# A nanobody against a nuclear transport factor 2 family protein

Look first at an aspartate, a negative charge set between an isoleucine and a leucine in a loop near the target's N-terminus. The target is a nuclear transport factor 2 family protein from Streptomyces, and our binder is a nanobody, numbered sequentially rather than by antibody convention. Every structure and every verdict on binding here comes from computation, not measurement.

Target: MTLDFSSVIDLPPMTVPLDEYVQVLGQAFAPFSATHHTITGHVIEIDGDRATLHAHVRAEHWVPTERAGGGPDRWLVIGFYDNEAIRTPQGWRLSSVKLTATHQENAHLPGPAPVT

Starting nanobody: QVQLQESGGGLVQAGGSLRLSCAASGRTISDYGVGWFRQAPGKEREFVATIGSWVPITYYTDSVKGRFTISRDNAKNTVYLQMNSLKPDDTAVYYCAARRGIFGVFYREEKADYWGQGTQVTVSS

Folding the sequences together gives this model.
């Protein structure tokens, strides 16, 4: 499957196995004390054995109190997903995930931004 | 502010191994992702590998995947690049760079906040 999180993480789009994607998600969420992701406005189009999904996302992530240092402790991402799926003998499987961030707050956690 | 110093470069025969170190001082490296870049004579500096700060995400350029391993030891305030199966084409000055953030990974050099001085790696045929 293809992953494109380049709007929030400075890495190019990459192709990885599904089980590797699940591991990456687990590692990415491990440092947060809480998360809340809201996904809404789903638009799904099916063309034979292929499907696309467009949805809006509001993703909130909190760092542990000891890492916040009395400052902001929530990383906010607002944007949308454009995903693709394929039908297999075992059912539908994601083949592509793309996140486009249109707004972020505190993207430079865990510490204060460098003085410019 | 963080200061970075690379070490562990040198001359090695093709097929050999080296481990580069990127030692940080001034601040803990645990809040920074680290990228390794290299510049061969007459060429532009290119991305090699990156490791995340708080999240241990790693990413490698295709030409080193399977041969190089990036790792971090926050207790020693150091990031390592283990280079195995070295080829003459790996000859370059190797630079480490650091970027602030929860993920901190980067492959574009303009995203770096701090740079080291570089260490020479020479692979003879």
């Amino acid at each position: 499957m293809t992953l494109d999180f380049s709007s929030v993480i400075d890495l190019p789009p990459m192709t990885v196995p599904l089980d590797e994607y699940v591991q990456v998600l687990g590692q990415a969420f491990a440092p947060f004390s809480a998360t809340h992701h809201t996904i809404t406005g789903h638009v799904i189009e099916i063309d034979g054995d292929r499907a696309t999904l467009h949805a809006h996302v509001r993703a909130e992530h909190w760092v542990p109190t000891e890492r916040a240092g009395g400052g902001p402790d929530r990383w906010l991402v607002i944007g949308f997903y454009d995903n693709e799926a394929i039908r297999t003998p075992q059912g539908w499987r994601l083949s592509s995930v793309k996140l486009t961030a249109t707004h972020q707050e505190n993207a430079h956690l865990p510490g204060p931004a460098p003085v410019t | 502010q963080v200061q970075l110093q690379e070490s562990g470069g040198g001359l090695v025969q093709a097929g050999g191994s080296l481990r580069l170190s990127c030692a940080a001082s001034g601040r803990t490296i645990s809040d920074y992702g680290v990228g390794w870049f290299r510049q061969a004579p007459g060429k532009e500096r290119e991305f090699v590998a990156t490791i995340g700060s708080w999240v241990p995400i790693t990413y490698y350029t295709d030409s080193v995947k399977g041969r190089f391993t990036i790792s971090r030891d926050n207790a020693k305030n150091t990031v390592y690049l283990q280079m195995n199966s070295l080829k003459p084409d790996d000859t370059a000055v190797y630079y480490c760079a650091a970027r602030r953030g929860i993920f901190g990974v980067f492959y574009r050099e303009e995203k770096a906040d701090y740079w080291g001085q570089g260490t020479q790696v020479t692979v003879s045929s």

That aspartate is target Asp10, and the binder's CDR3 meets it through Phe106, Tyr107, Arg108 and Lys111. In CDR2, Trp54 rests on target Pro31, Val63, Arg67 and Pro110, while CDR1's Asp31 forms a salt bridge with the same arginine. We call the best design so far the baseline, and each trial starts from it.

## 1. Y107F

In the Y107F variant, predicted recognition of the target is far poorer than in the baseline. Binder Tyr107 hydrogen-bonds through its backbone to target Asp10 and lies against Leu11 and Pro12. Phenylalanine lacks only the hydroxyl, yet the variant has no reliable pose. The original contacts do not explain why.

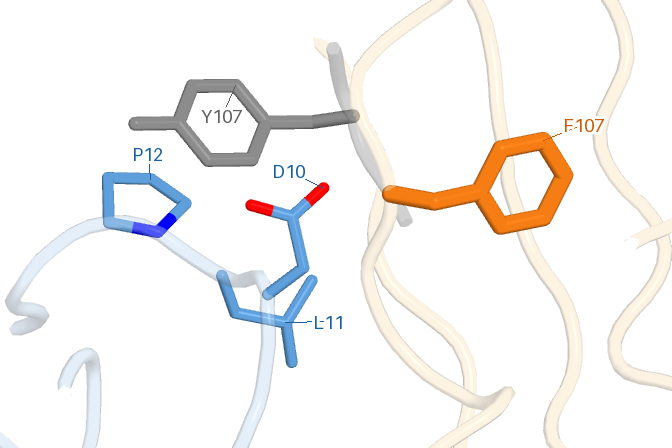
Y107F, overlaid on the baseline pose beside target Asp10, Leu11 and Pro12, with the old side chain gray, the new one orange and target residues blue. Throughout, dashed lines are the polar contacts of just the one model drawn; the description keeps to bonds found in a majority of the models.

## 2. F106L and Y107G

The modelled interaction made by the F106L, Y107G variant loses much of its strength against the baseline. Both CDR3 rings lie against target Asp10, and without them no convincing pose emerges. Glycine may loosen the backbone that grips that residue, though we cannot separate the two mutations.

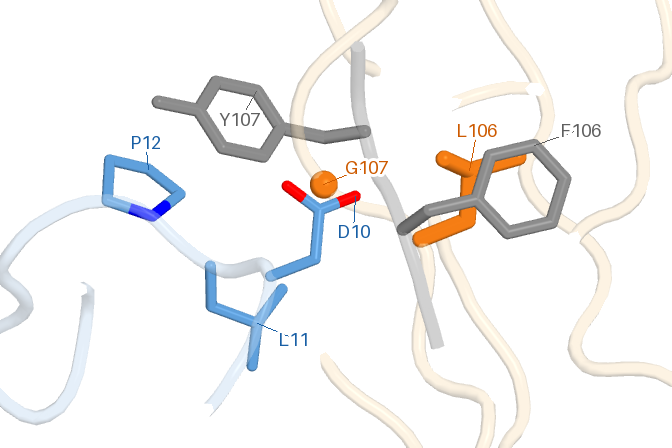
Y107G and F106L near target Asp10, Leu11 and Pro12.

## 3. F103V and F106N

If F103V and F106N are made, binding is predicted to be comparable. Binder Val103 touches target Ile9 and Trp75 as phenylalanine did, and Asn106 replaces packing on Asp10 with a hydrogen bond. Binder Arg99 also gains a salt bridge to Asp10. Neither ring seems essential, but the baseline stays.

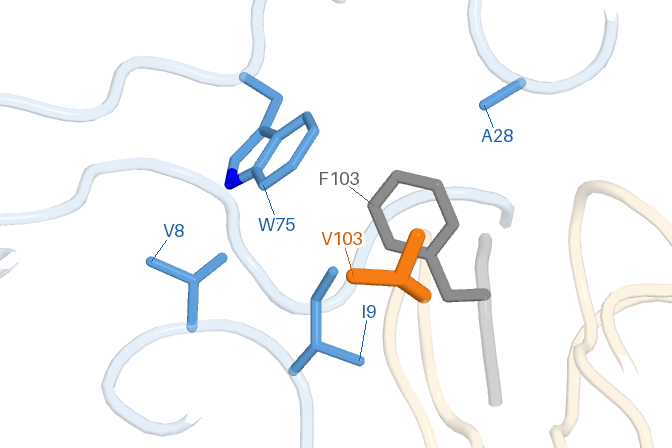
F103V among target Val8, Ile9, Ala28 and Trp75.

## 4. T50W and W54K

In our computational screen, T50W with W54K is predicted to weaken binding sharply. No dependable pose remains. In CDR2, Thr50 only grazes target Leu11, so tryptophan might crowd it, while lysine at 54 would bring positive charge toward target Arg67. Either could contribute.

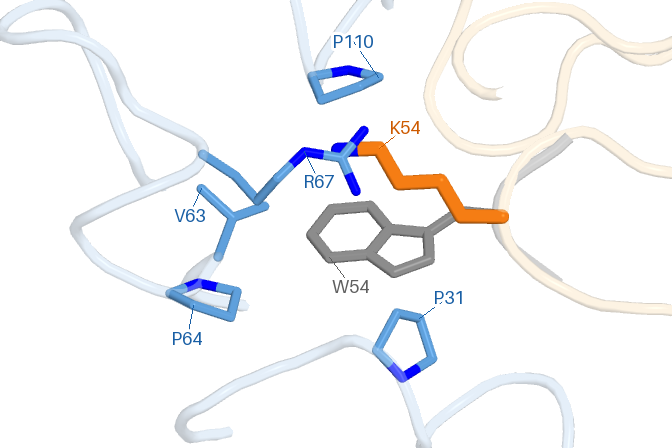
W54K, overlaid on the baseline pose beside target Pro31, Val63, Arg67 and Pro110.

## 5. Y59K and F103E

With Y59K and F103E, modelled recognition falls far below the baseline. Binder Tyr59, in CDR2, covers target Leu11, Pro12 and Met14; lysine keeps only Leu11. Glu103 leaves target Ile9 and Trp75 and just brushes Ala28. Both mutations put charge on nonpolar surfaces, a plausible cause of the loss.

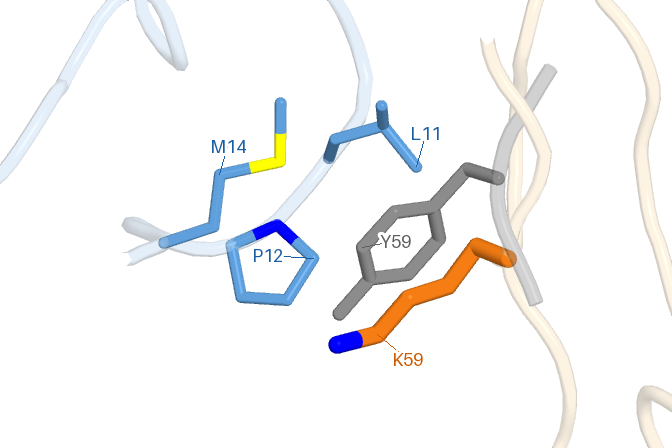
Y59K beside target Leu11, Pro12 and Met14.

## 6. T50F and W54Q

The T50F, W54Q interaction is computed to lose considerable strength. Binder Phe50 now packs against target Leu11, but Gln54 keeps only Pro31 of tryptophan's partners. In CDR3, Ile102 also trades its backbone bond with target Leu109 for one with Pro110, so the disturbance spreads beyond the mutated loop.

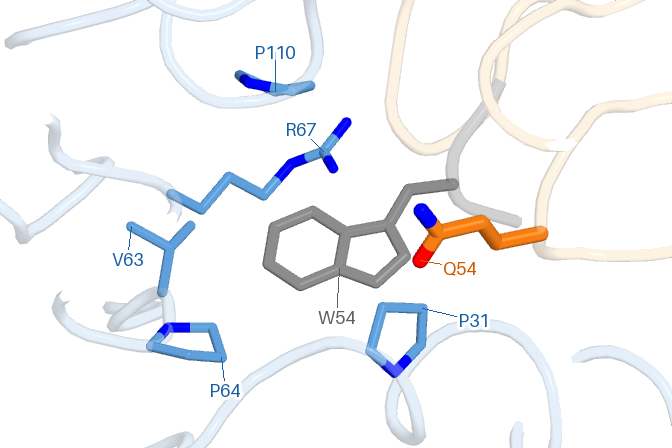
W54Q beside target Pro31, Val63, Arg67 and Pro110.

## 7. W54D

If W54D is made, binding is expected to be about the same. Binder Asp54 keeps target Pro31, gives up Val63 and Pro110, and forms a salt bridge with Arg67. The charge pair probably offsets the lost packing. We still have our starting baseline.

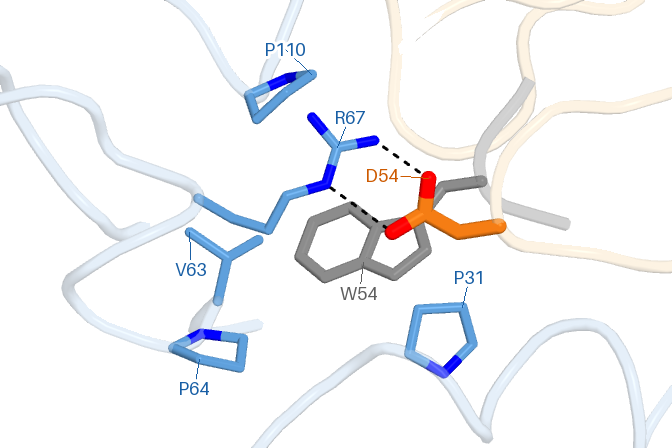
W54D beside target Pro31, Val63, Arg67 and Pro110.

## 8. T50M and Y107L

Our screen predicts that T50M with Y107L weakens binding greatly. Binder Met50, like threonine, scarcely reaches target Leu11. Leu107 still touches target Leu11 and Pro12, but loses the packing and the backbone-to-backbone bond with Asp10. Leucine may hold this stretch of CDR3 less well, although Met50 could share the blame.

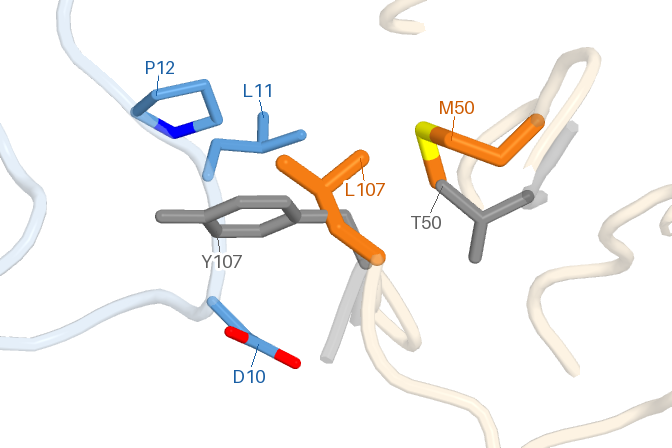
Y107L and T50M near target Asp10, Leu11 and Pro12.

## 9. S30A and F103T

In the S30A, F103T variant, predicted recognition improves over the baseline. In CDR1, Ala30 reaches target Pro114, where serine had no stable contact. Thr103 retains target Ile9 and Trp75, and neighbouring binder Ile102 now meets Trp75 too. That also happens with valine or glutamate at 103, so removing the ring may make room, but that alone cannot explain the gain. We carry both mutations forward.

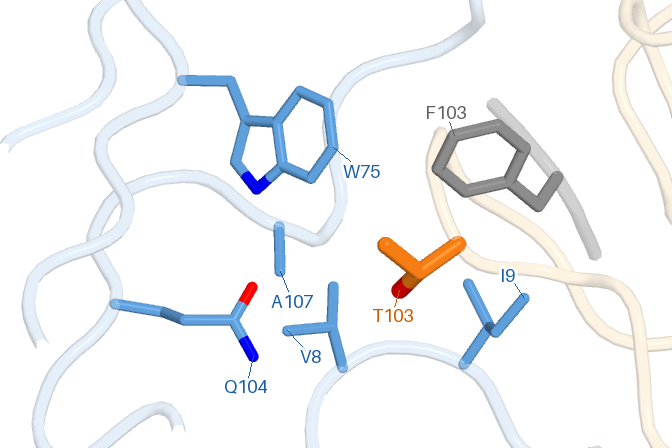
F103T near target Val8, Ile9 and Trp75, with the previous binder overlaid on the new pose.

## 10. W54F and Y59F

The modelled interaction with W54F and Y59F gains strength. In the current baseline, binder Trp54 sits against target Ala28, Phe32, Gly111 and Pro112. Phe54 instead nestles among Pro31, Phe32, Val63, Pro64, Arg67 and Pro110, suggesting that the smaller ring fits this largely nonpolar patch. Binder Phe59 keeps target Leu11, Pro12 and Met14 without a hydroxyl. The pair shares the credit and joins the baseline.

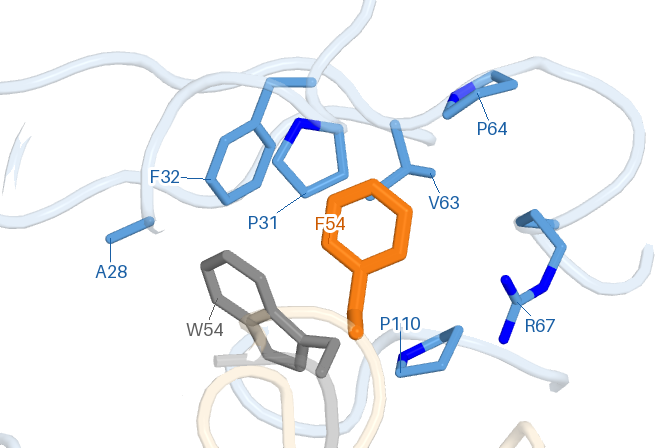
W54F among target Pro31, Phe32, Val63, Pro64, Arg67 and Pro110.

## 11. R100P and V105Y

If R100P and V105Y are made, binding is expected to be poorer. In CDR3, Arg100 hydrogen-bonds to the backbone of target Pro110 and Pro112; proline cannot donate those bonds and only skims His108. Tyr105 adds target Ile9 and a backbone bond with Asp10 to valine's Leu11 contact, but binder Phe54 slips off target Val63 and Pro64. The losses apparently outweigh the gains.

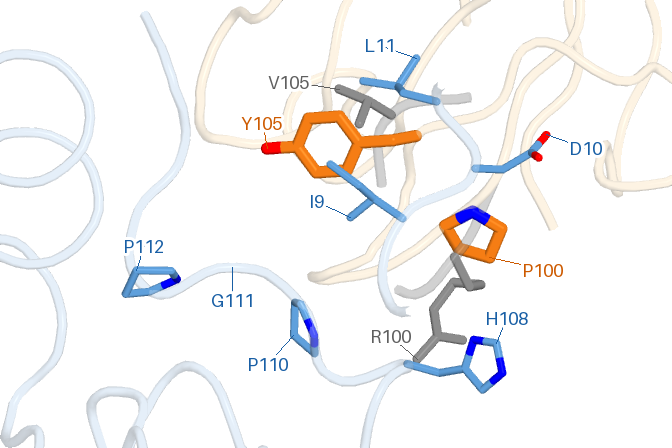
V105Y and R100P with target Ile9 to Leu11, His108 and Pro110 to Pro112.

## 12. D31K and Y107M

D31K with Y107M is predicted to weaken binding severely. The variant settles into no trustworthy pose. Binder Lys31 reverses the charge that pairs with target Arg67, and Met107 removes the ring beside target Asp10, Leu11 and Pro12. Either change might suffice.

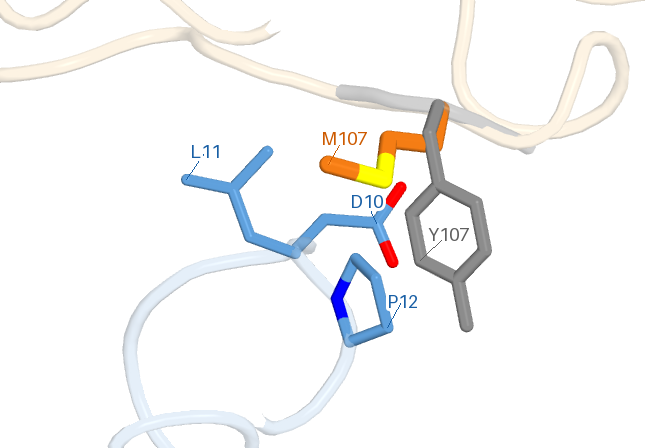
Y107M, overlaid on the baseline pose beside target Asp10, Leu11 and Pro12.

## 13. V105A

In the V105A variant, computed recognition is better than in the baseline. Binder Val105 touches target Leu11, whereas alanine meets Ile9. Binder Ile57 also reaches Ile9, Ile102 gains target Ala107, and Thr103 hydrogen-bonds to the backbone of target Val8. The smaller side chain seems to let the loops settle closer. Here one mutation earns the credit, and we keep it.

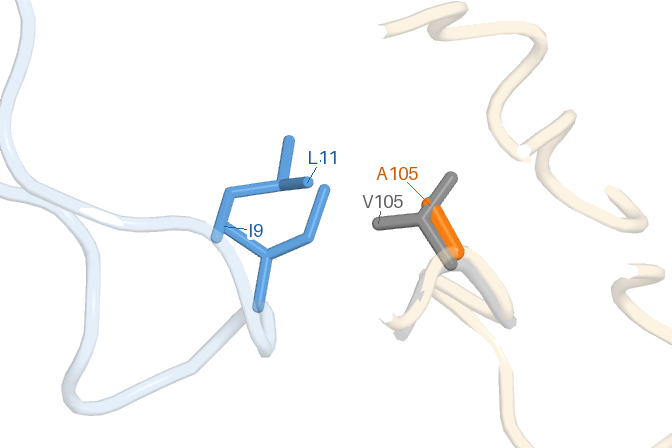
V105A beside target Ile9 and Leu11.

## 14. I102Y and K111N

The I102Y, K111N interaction loses a great deal of predicted strength. Binder Tyr102 keeps isoleucine's packing on target Phe32, Trp75, Ala107 and Leu109 and adds Pro110, but the backbone bonds with Ala107 and Leu109 vanish. Perhaps the ring pushes the backbones apart. Binder Asn111 hydrogen-bonds to target Asp10, but removing lysine's positive charge may also cost something.

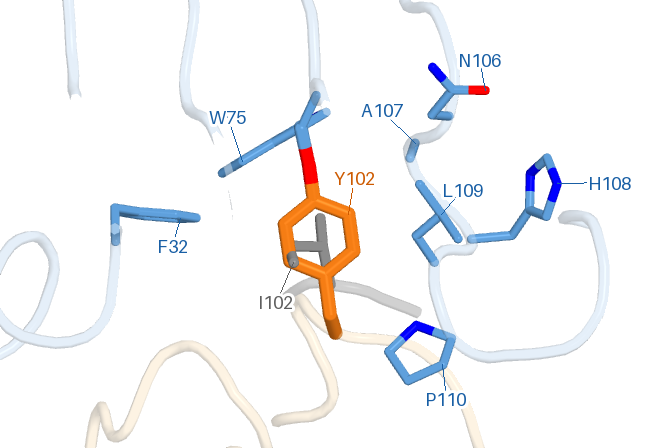
I102Y among target Phe32, Trp75, Ala107, Leu109 and Pro110.

## 15. F54L and G101L

If F54L and G101L are made, we predict poorer binding. Binder Leu54 keeps most of phenylalanine's partners but loses target Pro64. In CDR3, Leu101 presses on target Ala107, which glycine hardly touches, and binder Arg100 loses its bond to the backbone of target Pro112. Thinner packing at 54 or crowding at 101 could be responsible.

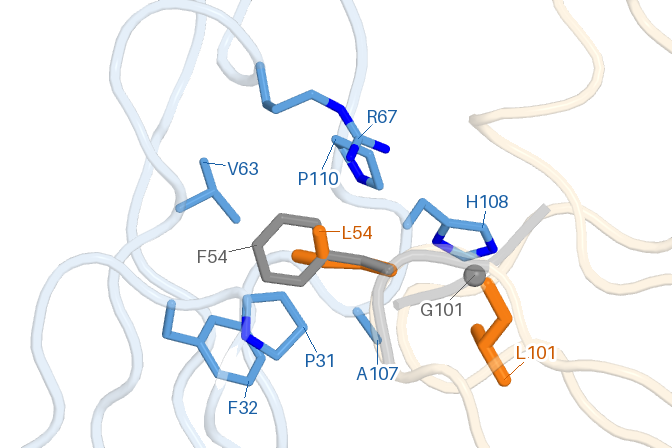
F54L and G101L near target Pro31, Phe32, Val63, Ala107 and Pro110.

## What this target wants

The best design comes from trial 13 and carries S30A, W54F, Y59F, F103T and V105A. Its interface is modelled with confidence, and its predicted binding is far better than the starting nanobody's.

Final nanobody: QVQLQESGGGLVQAGGSLRLSCAASGRTIADYGVGWFRQAPGKEREFVATIGSFVPITFYTDSVKGRFTISRDNAKNTVYLQMNSLKPDDTAVYYCAARRGITGAFYREEKADYWGQGTQVTVSS

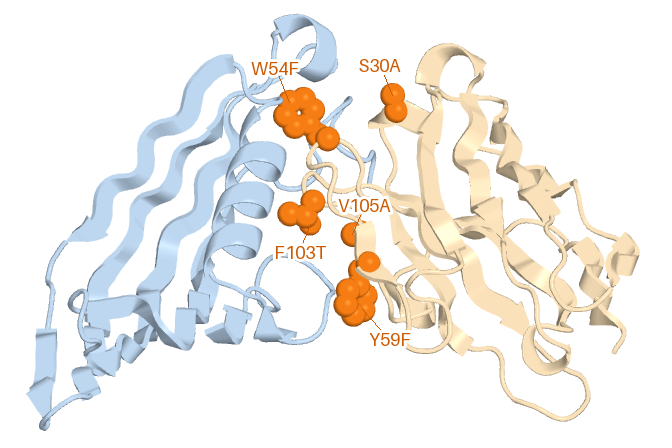
The final complex, with the target pale blue, the binder pale orange and side chains that differ from the start as orange spheres.

Around target Asp10, the predictions favor keeping binder Tyr107, with Arg108 supplying a salt bridge. Every variant lacking that tyrosine fares much worse, even with phenylalanine as the only change. Near target Ile9 and Trp75, they favor compact, uncharged side chains: threonine at binder position 103 and alanine at 105. Along the target's stretch from Ala107 to Pro112, they favor binder Arg100, Gly101 and Ile102, an arrangement that preserves hydrogen bonds to the target backbone.

In CDR2, the preferred design puts Phe54 in the patch around target Pro31 and Val63, and Phe59 over target Leu11, Pro12 and Met14. Target Arg67 suits an acidic partner, as binder Asp31 and the tolerated Asp54 suggest. The things to avoid, with less certainty because they come from paired mutations, are positive charge facing that arginine, charge at binder positions 59 and 103, and extra bulk at 50, 101, 102 and 105.